# Editing a nanobody against a Duganella HPt domain

The target is an HPt domain-containing protein from an unclassified Duganella, and the sequence here may be just one domain of it. The binder is a nanobody. Every structure and binding effect described below is computed, and none is measured.

Target sequence: MATPVDPAFHDRLQVLRDKYAASVPERMAAIRDALVLCQGSLIPSHIEQLHHALHSVAGSAGSFGLAPLGDEARRIEQMVRGVLEAGAPWFGIEAAIHTLLQWADKDFGAGKIAAHD

Starting nanobody: QVQLVESGGGLVQAGGTLKLSCAASGSTDSINIMAWYRQAPGKQRELVASITFRDRTKYADSVKGRFTISKDNAENTLYLRMNSLKPEDTAVYYCKASTLEGGESVSYWGQGTQVTVSS

The predicted pose of the binder on its target:
């Protein structure tokens, strides 16, 4: 009887990816909450909170097999940084975030973490 | 609404030092960028230095190494320390604050303070 390849190594990688995917709703909620702060008062401290929430996803999602999520978060993060550092207009950022949130809710919403729609 | 009041201008000999101040009041928590501009007679107003909410600074090439922009958030005051002053630094210096209003950058300007550098 041939000794099987140790499946625990591959299972560990998938467990880490599944755990990250399960955290996506929480990460999206942080982005939404920061956007709500900006909508209430568009001031640098609120925009900085939004930047931090986007940066967290941009910096991590690709490492766990969710590069499209990370790439979109990075694109929006760069727009937000332009506001904070260069005086770029806020225009288009809210719409971009709403699109990201709708997409993430469809693919990673509660009850969908183990399956991709 | 932001109001800006400059002070600290004057006459100084070449090689001298001067410190400009700009006191901001009003909706100061909405300021994302502050800057110093200057305008010499017959010239366009030009950026001298800027500082963002995140403390990122930029300087005109003509002033790098001689001028330092800084701010005091507790006092809502912008500073420009000018060392090694030259006659070509002679200008009216203006404080500018940029805010976001309705998603657009809105600028507020001070009245300006005269700096004159004699040789």
């Amino acid at each position: 009887m041939a000794t099987p390849v140790d499946p625990a190594f591959h299972d560990r990688l998938q467990v880490l990816r599944d755990k990250y995917a399960a955290s996506v709703p929480e990460r999206m909620a942080a982005i939404r909450d920061a956007l709500v702060l900006c909508q209430g008062s568009l001031i640098p401290s609120h925009i900085e909170q939004l930047h931090h929430a986007l940066h967290s996803v941009a910096g991590s999602a690709g490492s766990f097999g969710l590069a499209p999520l990370g790439d979109e978060a990075r694109r929006i993060e760069q727009m937000v940084r332009g506001v904070l550092e260069a005086g770029a207009p806020w225009f288009g950022i809210e719409a971009a975030i709403h699109t990201l949130l709708q997409w993430a809710d469809k693919d990673f919403g509660a009850g969908k973490i183990a399956a991709h729609d | 609404q932001v109001q800006l009041v400059e002070s600290g201008g004057g006459l100084v000999q070449a090689g001298g030092t001067l410190k400009l101040s700009c006191a901001a009041s009003g909706s100061t928590d909405s300021i994302n960028i502050m800057a110093w501009y200057r305008q010499a007679p017959g010239k366009q107003r030009e950026l001298v230095a800027s500082i963002t909410f995140r403390d990122r600074t930029k300087y005109a090439d003509s002033v790098k190494g001689r001028f330092t922009i800084s701010k005091d958030n507790a006092e809502n005051t912008l500073y420009l320390r000018m060392n090694s002053l030259k006659p070509e630094d002679t200008a009216v210096y203006y404080c500018k604050a940029s805010t976001l209003e309705g998603g657009e950058s809105v600028s507020y300007w001070g009245q300006g303070t005269q700096v004159t550098v004699s040789s």

Numbering runs sequentially along each chain, without an antibody scheme. The site spans two helical stretches of the target, one bearing P44, E48 and H51, the other V83 to A86. Beside them lie loops holding L42 and I43, and G87 to W90.

The nanobody approaches with CDR1 (N32, I33), CDR2 (T52, F53, R54) and CDR3 (L100, G103). Each design is compared with the reference, the best design so far, beginning with the starting nanobody.

## CDR1 and CDR2 at the helices

What happens with I33R in CDR1?

Prediction: The design binds more weakly. I33 rests against target E85 and A86, whereas the arginine variant cannot be placed reliably. A nearby glutamate might seem to invite a positive charge, but the long side chain may not fit.

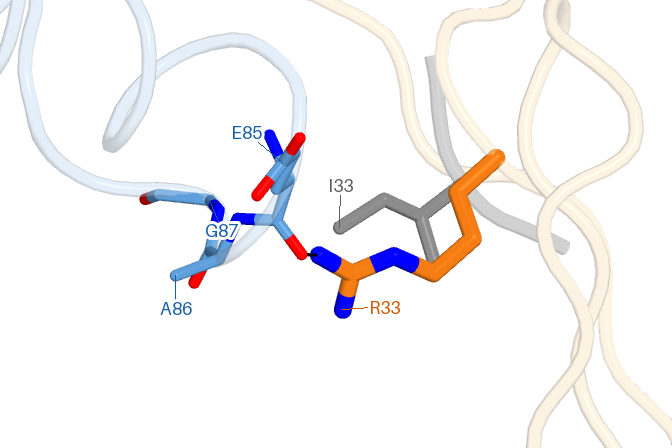
I33R near target E85, A86 and G87, with the old side chain gray, the new one orange and the target's residues blue. Only one of the repeated predictions is pictured each time, with dashes for its possible hydrogen bonds; only those that persist from model to model count as bonds in the text.

What about I33V together with F53Y in CDR2?

Prediction: The pair is advantageous and becomes the reference. V33 only grazes target G87. The ring at 53 trades target S45 for E48 and L84 while keeping P44. Nearby, binder T52 gains a hydrogen bond to the target's E85 backbone and contact with A86, and binder R54 bonds to target H51, although CDR3 loses contacts with target V83 and W90. CDR2 seems better seated, but neither edit can claim the credit alone.

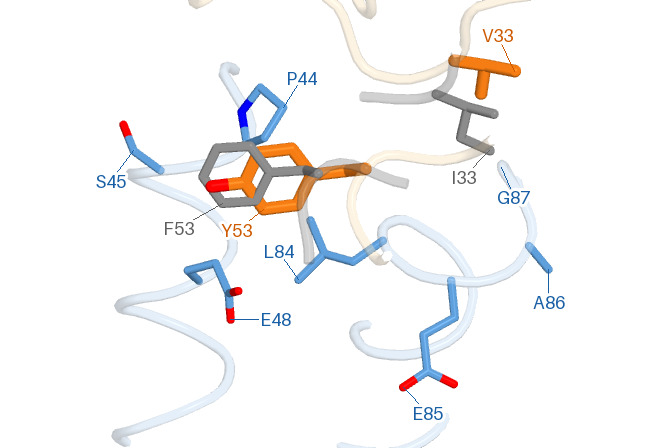
F53Y and I33V with target P44, S45, E48 and L84 to G87.

## CDR3 and the loop after A86

How does S105Y fare?

Prediction: It binds more tightly and is carried forward. S105 has no lasting hold on the target, while tyrosine lies against target G87 and A88 and hydrogen-bonds to their backbone. Such small residues leave the main chain accessible, which probably suits a long side chain with a polar tip.

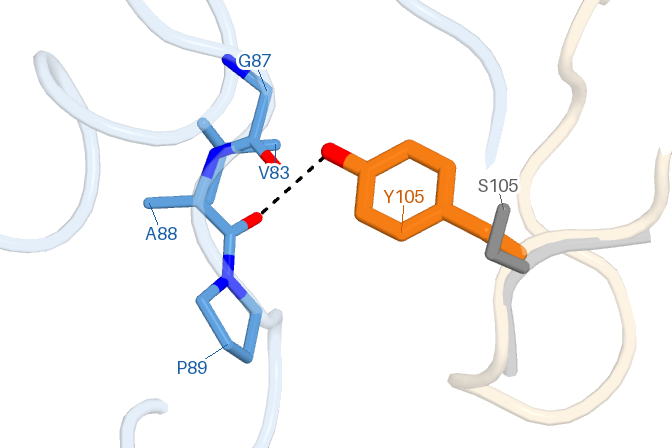
S105Y beside target V83, G87, A88 and P89.

And Y105V at the same position?

Prediction: The edit is severely damaging. Valine touches target P89 but gives up tyrosine's contacts and hydrogen bonds at G87 and A88. Binder G103 regains a backbone bond to target W90, while binder R54 loses one to target L84. A short, nonpolar side chain appears poorly matched to this loop.

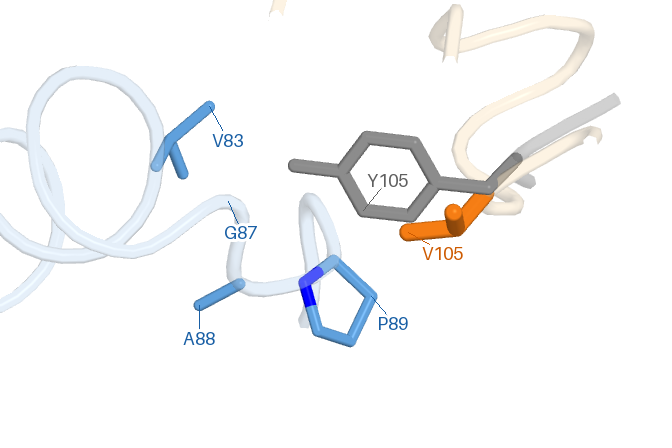
Y105V beside target V83, G87, A88 and P89.

## Around the edges of the site

What does S30L do in CDR1?

Prediction: Binding is weaker. Serine brushes target I43 and P44, and leucine settles against I43. That hydrophobic pairing looks reasonable, so the contacts do not explain the loss.

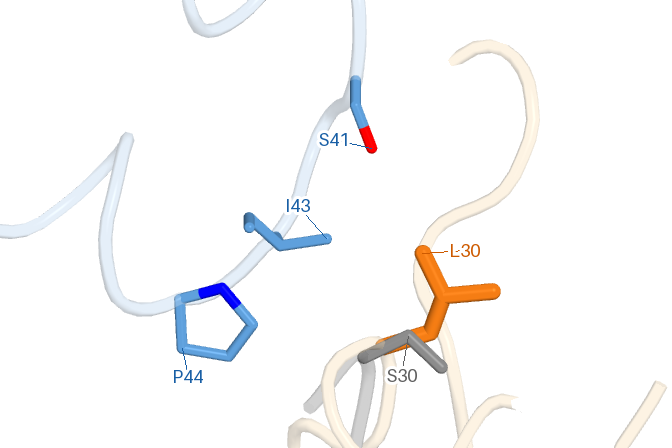
S30L near target S41, I43 and P44.

What follows from R56H in CDR2?

Prediction: The edit is tolerated, and the reference stands. R56 leans on target E85 and forms a salt bridge with it. Histidine keeps only the contact, suggesting that this bridge adds little.

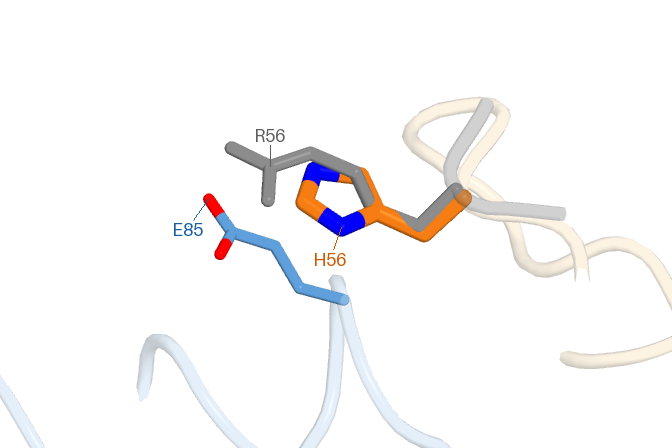
R56H next to target E85.

What if V33I is combined with Y105G?

Prediction: The design binds more weakly. Isoleucine sits more fully against target G87 than valine does, and binder L100 regains target V83. Glycine, however, loses all of tyrosine's interactions with target G87 and A88. That is a plausible cause, though the edits are not separated.

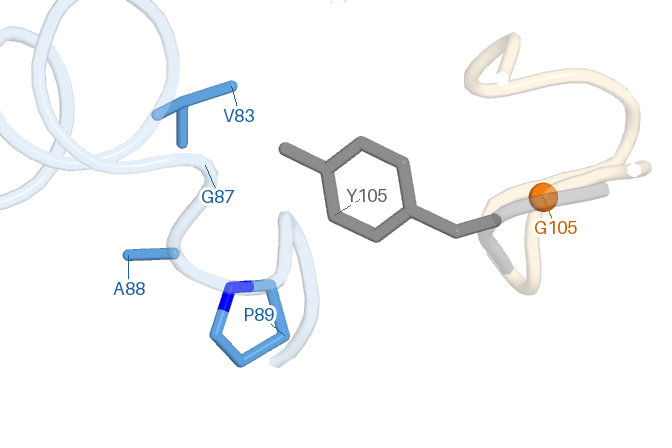
Y105G with target V83, G87, A88 and P89.

## The face from P44 to E85

How does the interface respond to N32G in CDR1?

Prediction: It binds far more weakly. N32 hydrogen-bonds to the backbone of target V83, while glycine merely skims P44. Despite some new contacts elsewhere, binder T52 loses its hold on target L84, E85 and A86. A side chain at 32 may help position the neighboring loop too.

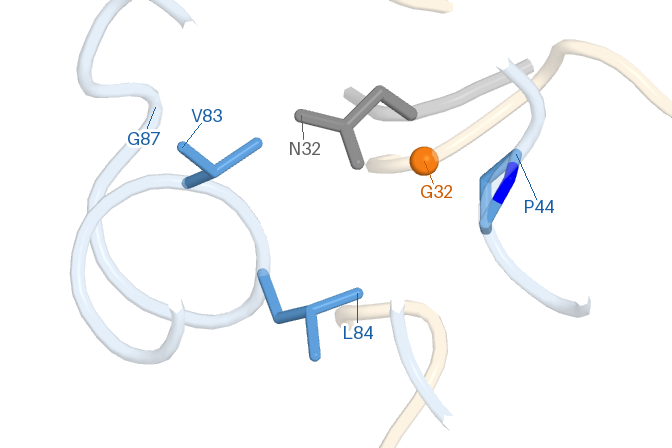
N32G among target P44, V83, L84 and G87.

What is the effect of R54K in CDR2?

Prediction: The edit is highly damaging. R54 forms salt bridges with target E48 and E85, hydrogen-bonds to H51 and makes a backbone bond with L84, despite the like charge of target R81 nearby. Lysine manages only a faint contact with E48. Charge alone seems insufficient: arginine's broad guanidinium group can engage several partners at once.

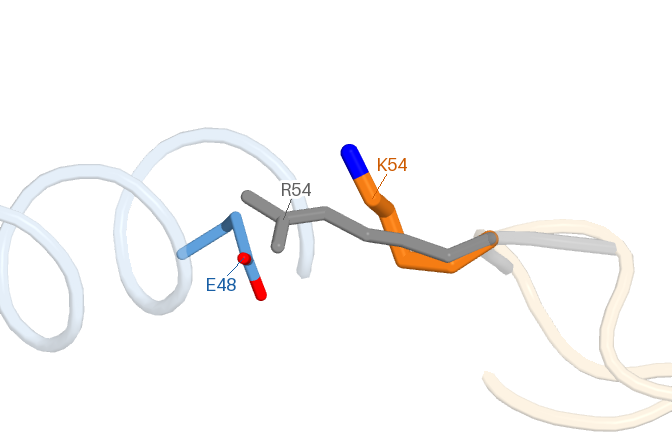
R54K near target E48, with the old binder laid onto the new pose.

Next door, what comes of Y53R?

Prediction: Binding is much weaker. Y53 covers target P44, E48 and L84 and shares a backbone hydrogen bond with L84. With arginine, no dependable binding arrangement emerges. A flexible, charged side chain may be ill suited to the nonpolar surfaces of P44 and L84.

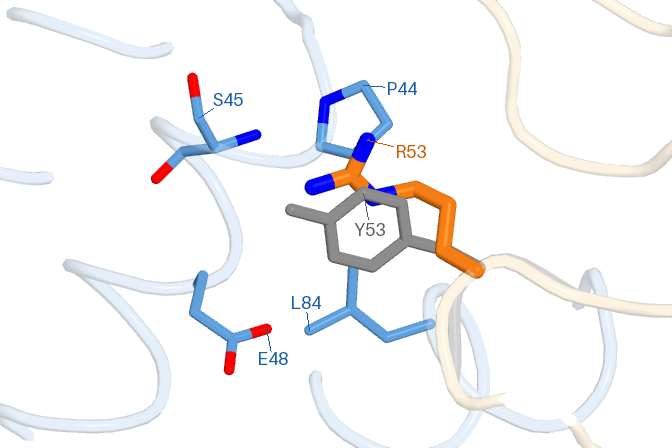
Y53R with target P44, S45, E48 and L84, the variant laid onto the earlier design's pose.

## The flanks at L42 and E85

Where does L100M in CDR3 lead?

Prediction: The design binds far more weakly. Leucine contacts target L42, and methionine extends this to V83 and W90. Meanwhile binder T52 loses a hydrogen bond to target L84, and binder R54 stops resting on target H51. These shifts do not clearly account for so large a drop, but touching more residues is evidently no guarantee.

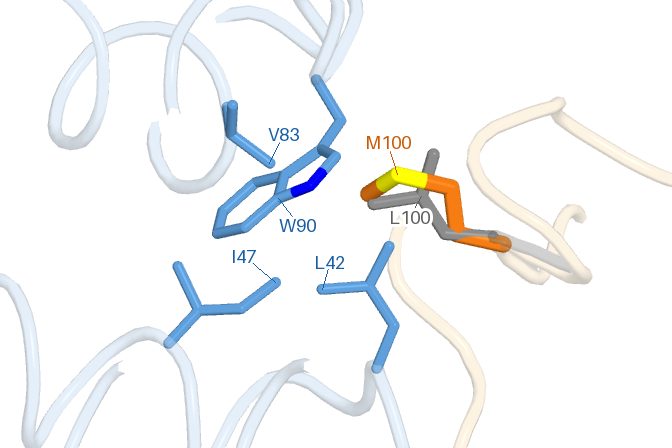
L100M among target L42, I47, V83 and W90.

What about R56K?

Prediction: It is tolerated, leaving the reference in place. Like histidine, lysine stays against target E85 without the salt bridge, which again appears dispensable.

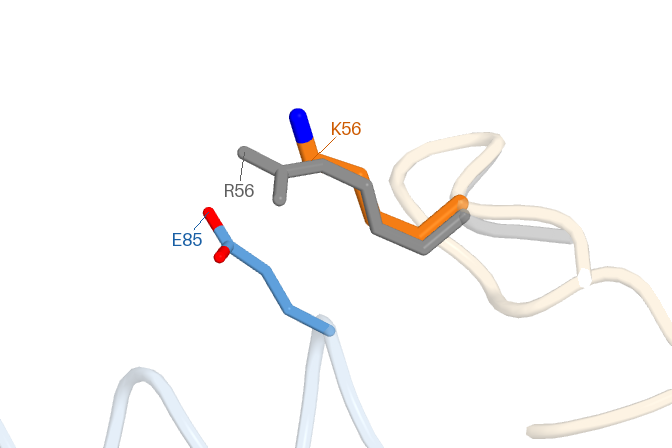
R56K next to target E85.

## The CDR loops around V83 and L84

How do N32T and Y105Q perform together?

Prediction: The pair is strongly damaging. Glutamine preserves tyrosine's contacts and backbone bonds at target G87 and A88. Threonine loses the bond to target V83 and only brushes the surrounding residues, while binder T52 and Y53 lose contacts along target L84 to A86. The resemblance to N32G points toward position 32, though glutamine may contribute.

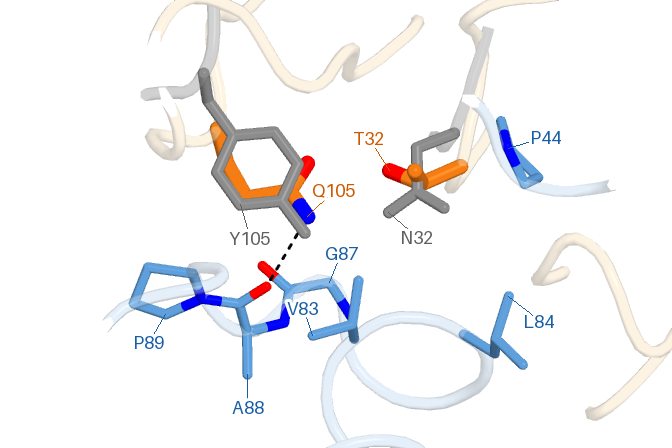
Y105Q and N32T with target P44, V83, L84 and G87 to P89.

What happens with R54T?

Prediction: It binds much more weakly. Threonine makes only glancing contact with target L84 and E85, and arginine's salt bridges and bond to H51 disappear. Binder T52 and Y53 lose contacts too. A short, neutral side chain presumably cannot span the target's glutamates.

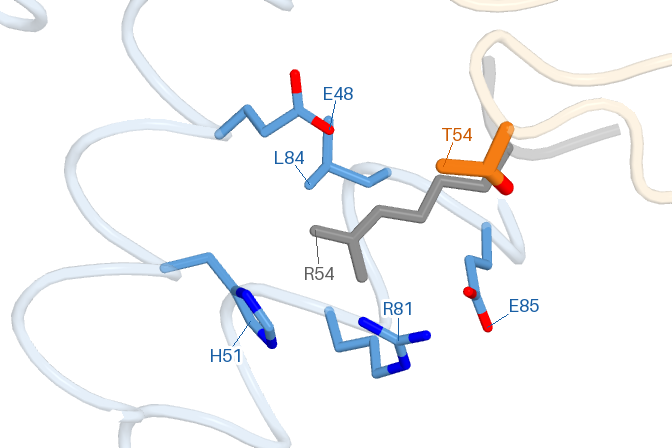
R54T with target E48, H51, R81, L84 and E85.

And with R54H?

Prediction: This edit is also severely damaging. The network around target E48, H51 and E85 gives way to a complex that cannot be modelled with confidence. Histidine is shorter than arginine and usually neutral, so it probably supplies neither the reach nor the charge.

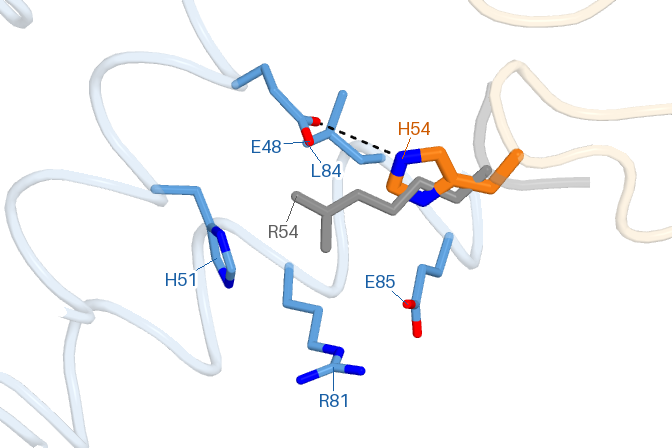
R54H with target E48, H51, R81, L84 and E85.

What does N32P paired with Y53F do?

Prediction: The design binds far more weakly. The reference's contacts at target V83, P44, E48 and L84 have no reliable counterpart, since the placement is uncertain. Phenylalanine is present in the starting design, making proline's backbone restriction the likelier cause, but this pair cannot establish that.

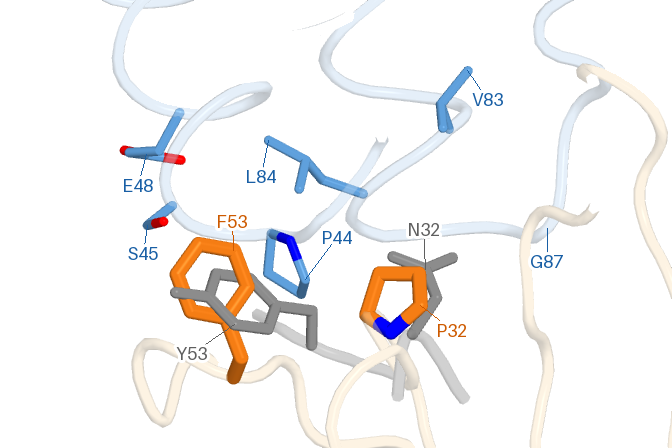
Y53F and N32P with target P44, S45, E48, V83, L84 and G87.

What about V33G with Y53P?

Prediction: The pair is tolerated, and the reference is unchanged. Glycine gives up valine's light touch on target G87, while proline still meets target P44 and L84. Binder N32 switches its backbone partner from target V83 to L42. At least in this combination, a compact nonpolar ring seems able to replace the aromatic one.

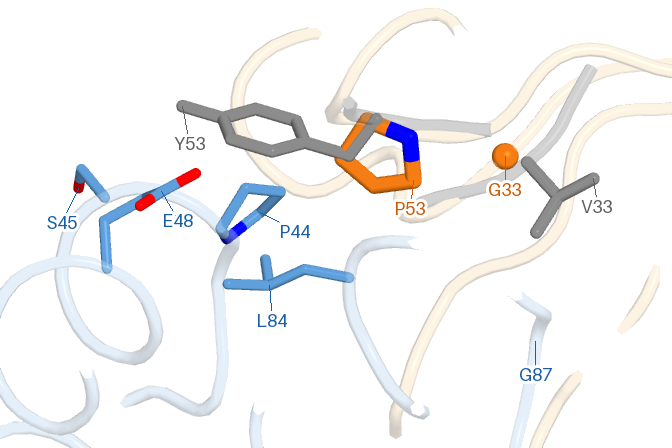
Y53P and V33G with target P44, S45, E48, L84 and G87.

## The patch around L42 and I47

How does N32F fare?

Prediction: It binds more tightly and becomes the reference. Asparagine's bond to target V83 gives way to a ring nestled among target L42, I43, P44, I47 and V83. Binder L100 also reaches target W90. Covering this hydrophobic patch probably outweighs the lost bond. Binder T52's bond to target L84 and binder R54's packing against target H51 disappear, as with L100M, so neither seems essential.

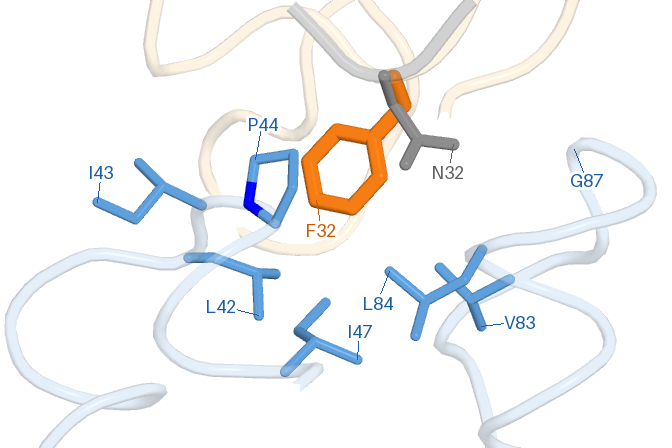
N32F among target L42, I43, P44, I47, V83, L84 and G87.

What does L100I change?

Prediction: Binding stays about the same, so leucine is kept. Both side chains lie against target L42 and W90, consistent with their similar size and hydrophobic character.

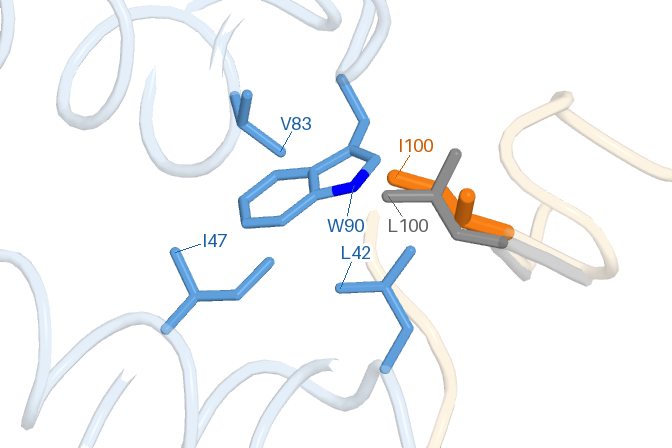
L100I among target L42, I47, V83 and W90.

## What this target wants

The best design carries N32F, I33V, F53Y and S105Y. It has a confidently modelled interface and is predicted to bind far more tightly than the starting nanobody.

Final nanobody: QVQLVESGGGLVQAGGTLKLSCAASGSTDSIFVMAWYRQAPGKQRELVASITYRDRTKYADSVKGRFTISKDNAENTLYLRMNSLKPEDTAVYYCKASTLEGGEYVSYWGQGTQVTVSS

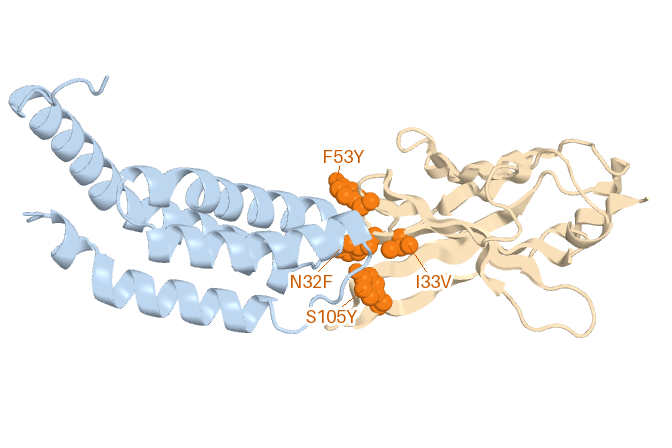
The final complex, with the target pale blue, the binder pale orange and side chains that differ from the start as orange spheres.

The predictions favor arginine at binder position 54, spanning target E48, H51 and E85. They favor phenylalanine at 32 on the hydrophobic patch from target L42 to I47 and V83, and tyrosine at 105 against the target's G87 and A88 backbone. Binder position 53 suits a ring over target P44 and L84, with T52 alongside bonding to the target's E85 backbone. Leucine or isoleucine serves at 100, valine is retained at 33, and 56 accepts arginine, lysine or histidine.

In the binder, the predictions argue against lysine, threonine or histidine at 54, arginine at 33 or 53, glycine at 32, valine at 105, methionine at 100 and leucine at 30. Threonine or proline at 32 and glycine or glutamine at 105 also look unfavorable, though they appear only in paired edits.